Designing a minibinder for an NTF2 family protein from Crossiella

The binder covered a largely nonpolar surface made of the target's strands, neighbouring helices and a proline-rich loop near its C-terminus. The target was a nuclear transport factor 2 (NTF2) family protein from an unclassified Crossiella, possibly one domain of it. All structures and outcomes here were predicted by a model, and none was verified by experiment.

Target sequence: MNEIALLRQEIRALTDRTEIVELVTRFLRSLDERAFDARWAERTFAPDIELHYPVGSFHGLANMVELHTATLNLFGPTQHLAGNHLVELDGDRATVRWDGVQSHVHLEATQQLRADPPGERFVSGGWYQAEVVRLDGRWRFRRIELHVTWKQGKPPVVTEEIGAVLGRLRA

Starting binder, 79 residues: SSSEEDDKLVEEAKKVGEKLGKADKAGEPADSPEVQKLQKELEEIMDKLSASEEGKDKLDDLMNDPEFFNNIAAYTINI

Modelled complex:
């Protein structure tokens, strides 16, 4: 294999790693911006996506908008931060692991119900293990697992309506 | 485990779930010692139920029970 072909292979690998880290970044940013629509789901997830969270497992592209809307709407402002990304490439497949810390400000209604000071927070940290696949020239999540290491503060108030949504969508 | 043993585990899980629901209504933080103890107890019960296909079916029925799920849901939200 000549030098040009070797350089092209190295550039493709660097590009793949960069694109996978950007996929994680865009996903976390969408959680804070609440930018959940069909285009977001199609660009972010493979059709057969599997999410494995402490609250349960959720499968399929069709469920992604409703799931994320329901869960993020339990909170007011949020901030999701990621770091320590480790990518392992295998052609059109890869794994990515990252550490995450997410801070949530409670809804005003929750603060009032609890008589809490404004800006009371729920914070958690942990690590994610994900499988990603290249489909139609773009990397998308095929599987995400969340492993929570620590939590701090009062949890969100889960209404009966949101509880019913989660129960219906759970695999 | 046996069907009778699994039924006892389901009842134990419901009781732990009720305690978690009370802690939630009382405003107990997710990192309080009481909540952590209750969550660990519930995880152990769920692990025992998951040891057989019959226990897994009962666990799935339990998680589909609105009363049980509403009791535990807040402490399982991590997003």

Every change was made to the binder, and each design was built on and compared with the best design so far.

Design 1. Changing Phe69 to Ser was predicted to be harmful. From the binder's fourth helix, the ring had rested against target Val55, Gly163 and Leu166. The small, polar serine only grazed target Arg170, probably leaving that nonpolar patch uncovered. Binder Asp60 and Asn64 also lost their bonds to Arg170. Phe69 stayed.

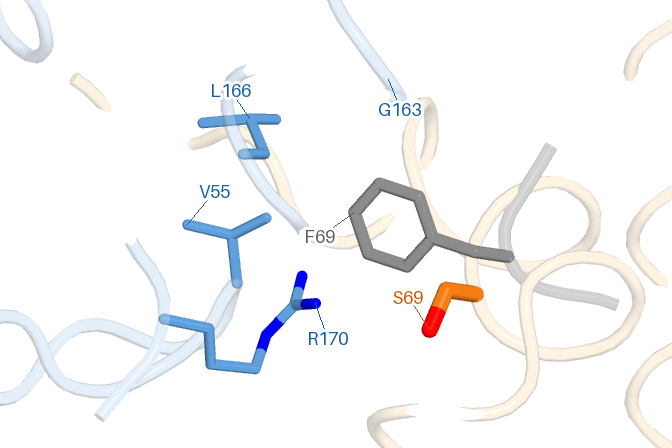
Phe69 to Ser near target Val55, Gly163, Leu166 and Arg170, with the old side chain gray, the new one orange and target residues blue. Here and below, any dashes link polar atoms that lie close in one sampled model; the description keeps to bonds found in a majority of the models.

Design 2. With Glu28 to Asp, Asn64 to Met, Ala74 to Ser and Tyr75 to Ile, the binder was far less likely to bind, by the model. Asn64 had hydrogen-bonded to target Arg170, while Ala74 and Tyr75 had lain against target Pro155. The variant could not be placed reliably, so its contacts offered no explanation. All four changes were dropped.

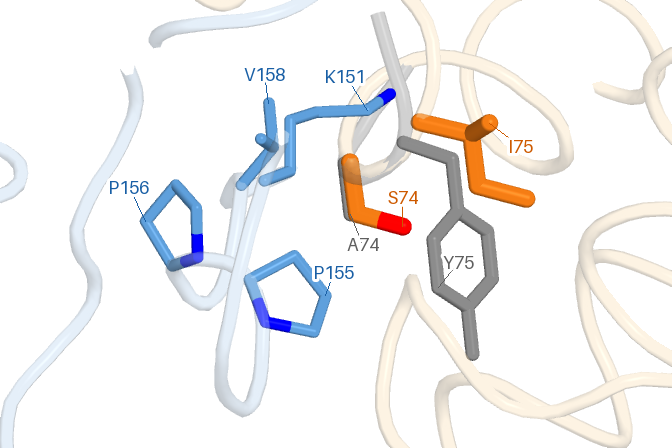
Ala74 to Ser and Tyr75 to Ile, overlaid on the earlier pose near target Lys151 and Pro155.

Design 3. Ala73 to Leu strengthened the modelled interaction. In the fourth helix, alanine had touched target Val158; leucine kept that contact and reached Leu166 too, probably burying more nonpolar surface. Binder Phe69 shifted from target Val55 and Gly163 toward Gly167. This became the best design so far.

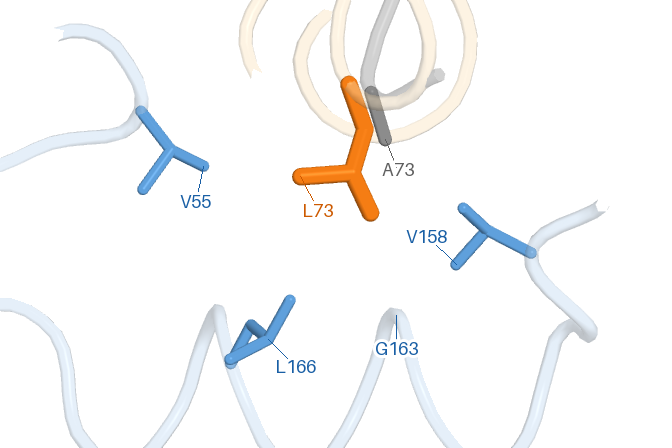
Ala73 to Leu beside target Val158 and Leu166.

Design 4. Asp60 to Asn, in the third helix, was predicted to be harmless but no help. By then the aspartate only brushed target Arg170, as did the asparagine, so removing the charge apparently cost little. Asp60 was retained.

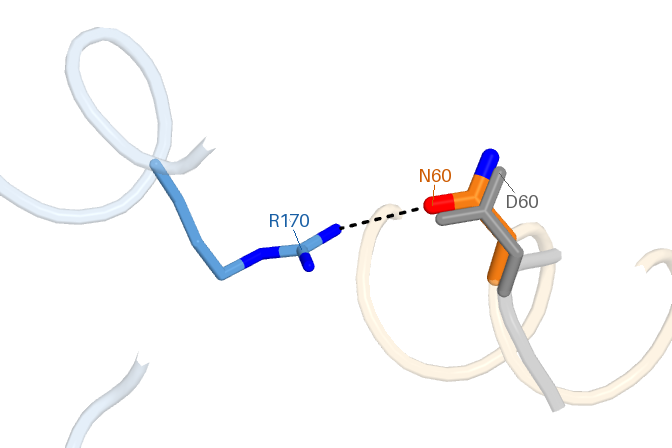
Asp60 to Asn near target Arg170.

Design 5. Asn64 to Gln, Phe69 to Leu, Asn78 to Lys and Ile79 to Gly together were far inferior by the score. No dependable pose emerged. Glycine removed the terminal side chain that had met target Thr71 and Leu72, and lysine put a positive charge where Asn78 had touched target Lys151. Either might have hurt, but neither was isolated, and the set was discarded.

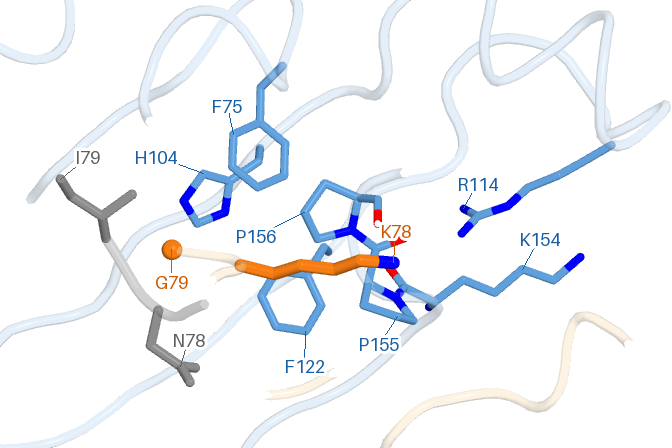
Asn78 to Lys and Ile79 to Gly, overlaid on the earlier pose near target Phe75, His104 and Phe122.

Design 6. Ile79 to His, at the binder's tip, weakened the modelled interaction. Histidine kept target Leu72 and gained Tyr53, but lost Thr71 and a backbone hydrogen bond to His80. A flat, polar ring probably suited this pocket less than a branched hydrocarbon. Ile79 stayed.

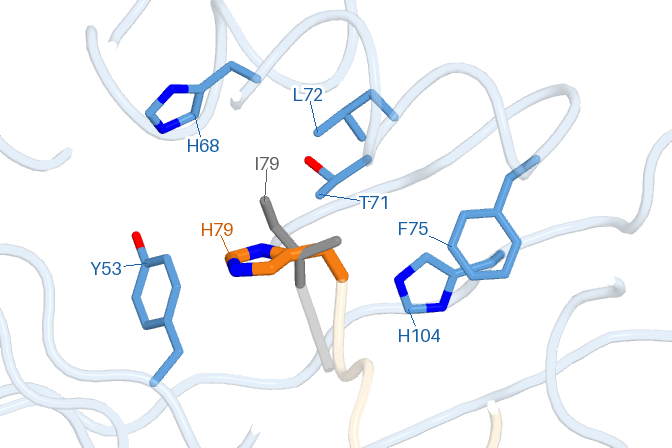
Ile79 to His among target Tyr53, Thr71, Leu72 and His104.

Design 7. Combining Asn64 to Gln, Phe69 to Met, Asn78 to Asp and Ile79 to Gln was predicted to be harmful. Gln64 lost the hydrogen bond to target Arg170, and Met69 left target Leu166 and Gly167. New hydrogen bonds, from the Asp78 backbone to target Ser124 and from Gln79 to target Thr71, apparently did not compensate. None of these changes was kept.

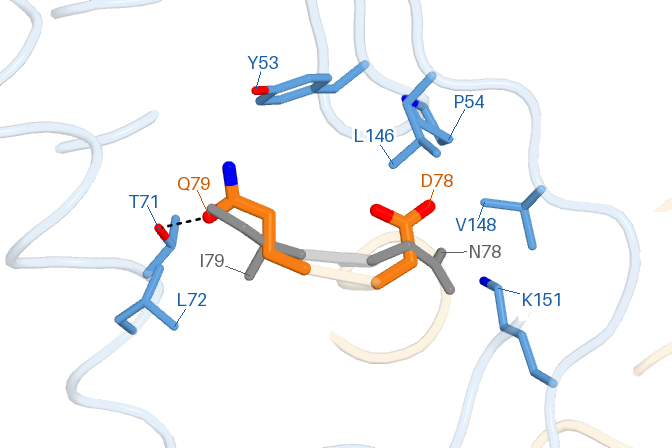
Ile79 to Gln and Asn78 to Asp near target Tyr53, Pro54, Thr71 and Val148.

Design 8. Asn70 to Lys with Ala74 to Asp left the modelled interaction about the same. Lys70 only skimmed target Glu160, forming no salt bridge. Asp74 kept target Pro155, added Val157 and hydrogen-bonded to the Val158 backbone, but binder Leu73 lost target Leu166. Gains and losses may have cancelled, and the pair was set aside.

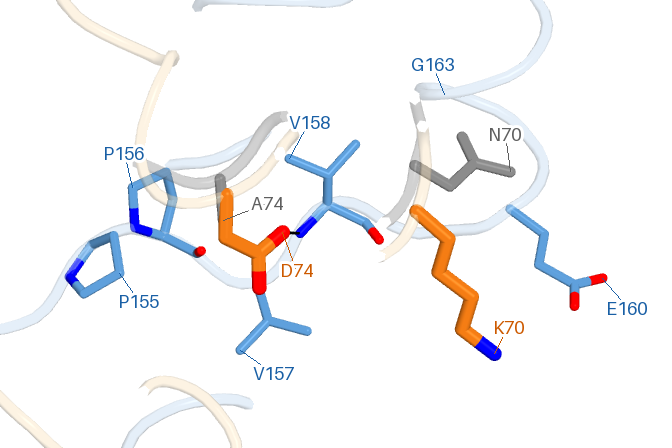
Ala74 to Asp and Asn70 to Lys near target Pro155, Val157, Val158 and Glu160.

Design 9. Asn70 to Leu and Asn78 to Val made the binder more likely to bind, by the model. In the fourth helix, Asn70 had hardly met the target, whereas leucine lay against its Glu160. In the tail, valine added target Leu146 to the existing Val148 and Lys151 contacts. Binder Phe69 also regained target Val55 and Gly163. Better nonpolar packing was a plausible cause, though the two changes were not separated. Both were carried forward.

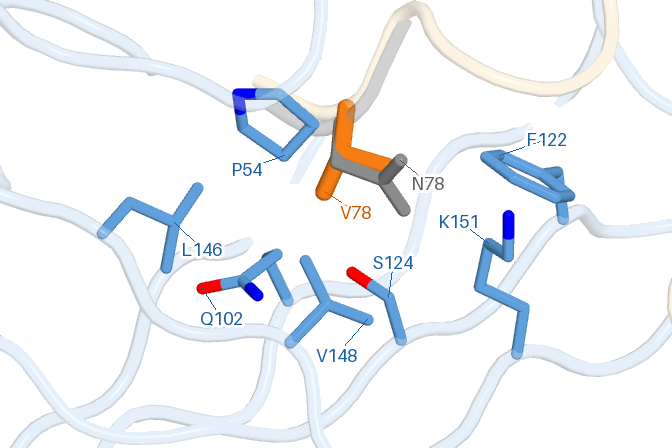
Asn78 to Val beside target Leu146, Val148 and Lys151.

Design 10. Gly27 to Asp was predicted to be neutral. This loop position had only grazed target Lys154; aspartate contacted it and formed a salt bridge with target Arg114. Binder Asp60 also paired with target Arg170 again. Such charge pairs can yield little when they compete with water. The change was not adopted here.

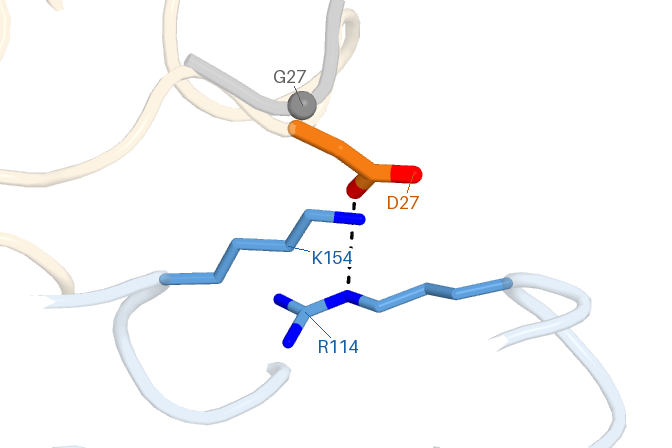
Gly27 to Asp between target Arg114 and Lys154.

Design 11. The modelled interaction became much weaker with Asp24 to Glu and Tyr75 to Glu. Glu24, in the first helix, still made only glancing contacts. Glu75 kept the backbone hydrogen bond to target Lys151 but lost tyrosine's packing against Pro155. Acidic groups near this nonpolar loop may have been unfavorable, though the contacts did not explain so large a drop. Both changes were rejected.

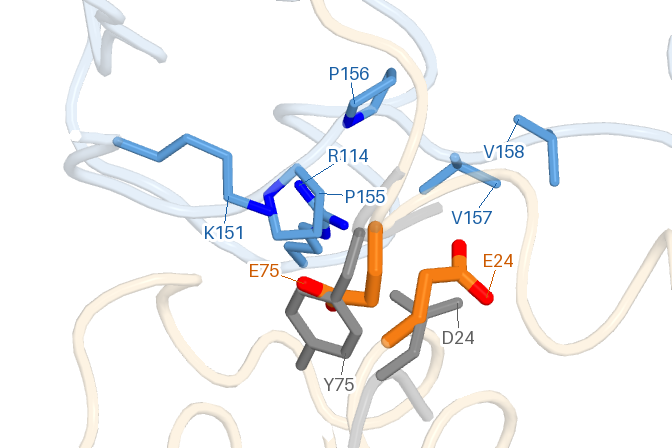
Asp24 to Glu and Tyr75 to Glu near target Arg114, Lys151 and Pro155.

Design 12. Gly27 to Gln, Ala30 to Leu, Leu70 to His and Val78 to Leu gave a design that was inferior by the score. Gln27 hydrogen-bonded to target Lys154, Leu30 reached target Phe122 and Lys151, and His70 stayed against target Glu160. However, Leu78 traded target Leu146 for Pro54, and binder Phe69 and Leu73 each lost some packing. The bulkier side chains may have shifted the binder. The set was dropped.

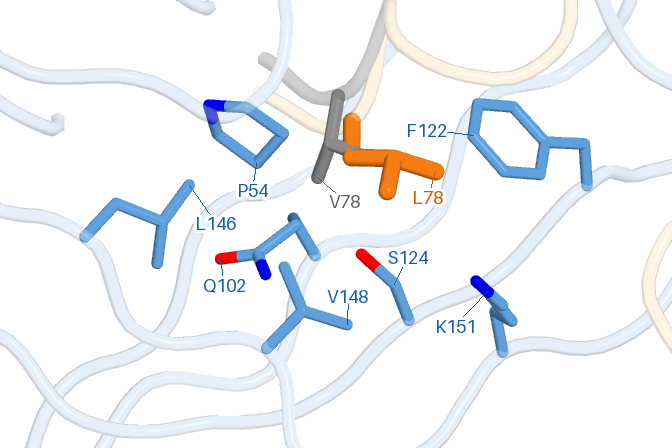
Val78 to Leu near target Pro54, Leu146, Val148 and Lys151.

Design 13. Asp24 to Ala, Gly27 to Asp, Met63 to Leu and Asn64 to Asp were together predicted to be helpful. In the third helix, Asp64 turned a hydrogen bond with target Arg170 into a salt bridge, and Asp60 joined it, while Leu63 lost methionine's backbone bond to that arginine. Asp27 paired with target Arg114, and Ala24 removed a charge near target Pro155. Since Asp27 alone had been neutral, the gain probably needed at least one other change. All four were carried forward.

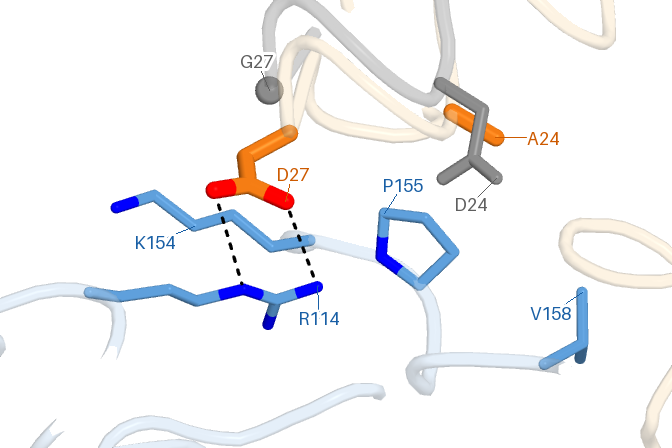
Gly27 to Asp and Asp24 to Ala near target Arg114, Lys154 and Pro155.

Design 14. With Ala26 to Lys, Glu44 to Lys, Asp60 to Asn and Val78 to Asn, the binder was about as likely to bind, by the model. Positions 26 and 44 had no lasting target contact before or after. Asn60 replaced the salt bridge to target Arg170 with a hydrogen bond. Asn78 gave up target Phe122 and Leu146 but gained Lys151, suggesting that valine was not essential. These changes were not kept.

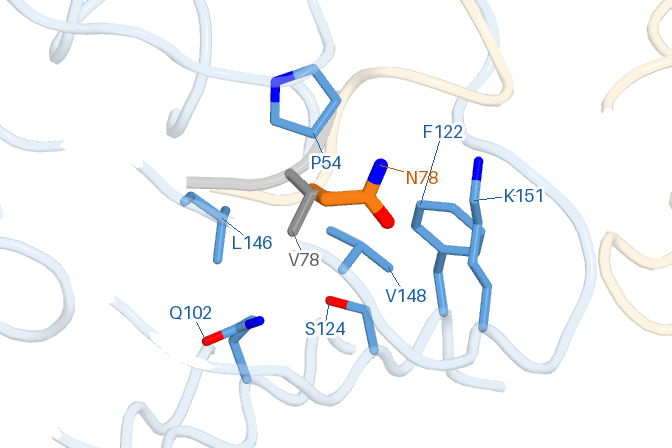
Val78 to Asn near target Ser124, Leu146, Val148 and Lys151.

Design 15. Tyr75 to Val with Ile79 to Val was predicted to be harmless, without being a gain. Val75 lost target Pro155 but kept the backbone bond to Lys151, so the ring appeared dispensable. Val79 exchanged target Leu31, Tyr53 and His68 for Leu72 and Phe75, remaining a branched hydrocarbon in the pocket. Neither change was adopted.

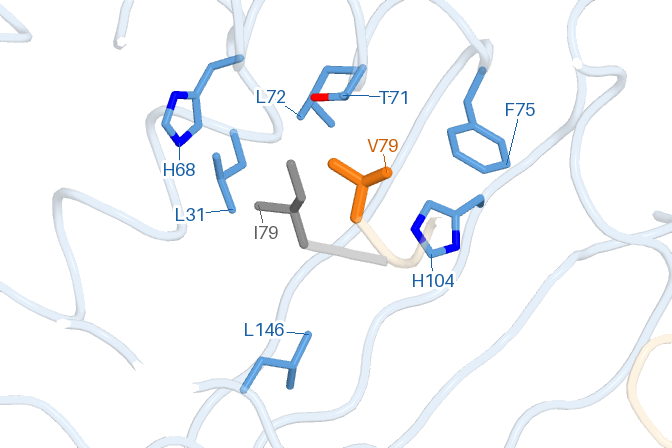
Ile79 to Val among target Leu31, His68, Thr71, Leu72 and Phe75.

Design 13 was the best overall, with a confidently modelled interface, and was far superior to the start by the score. It carried Asp24 to Ala, Gly27 to Asp, Met63 to Leu, Asn64 to Asp, Asn70 to Leu, Ala73 to Leu and Asn78 to Val.

Final binder: SSSEEDDKLVEEAKKVGEKLGKAAKADEPADSPEVQKLQKELEEIMDKLSASEEGKDKLDDLLDDPEFFLNILAYTIVI

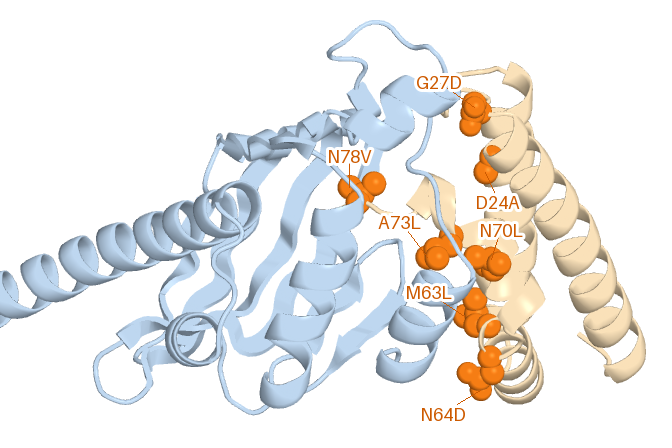
The final complex, with the target pale blue, the binder pale orange and side chains that differ from the start as orange spheres.

The predictions favored a nonpolar interface carried by the binder's fourth helix and tail. Phe69 and Leu73 had the clearest support, covering the target around Val158, Gly163 and Leu166. Ile or Val at binder position 79 suited the pocket near target Thr71, while Ile77 sat against target Leu74, Phe75 and Pro156 but was never varied. Leu70 and Val78, the latter against target Leu146 and Val148, were favored as a pair.

At the edges, acidic binder residues were compatible with target Arg114 and Arg170, though an added salt bridge did not guarantee a gain. Backbone hydrogen bonds from binder Ala30, Tyr75, Thr76 and Ile79 completed the interface. The model argued against a small polar residue at binder position 69, histidine at 79, and glutamates at 24 and 75 together.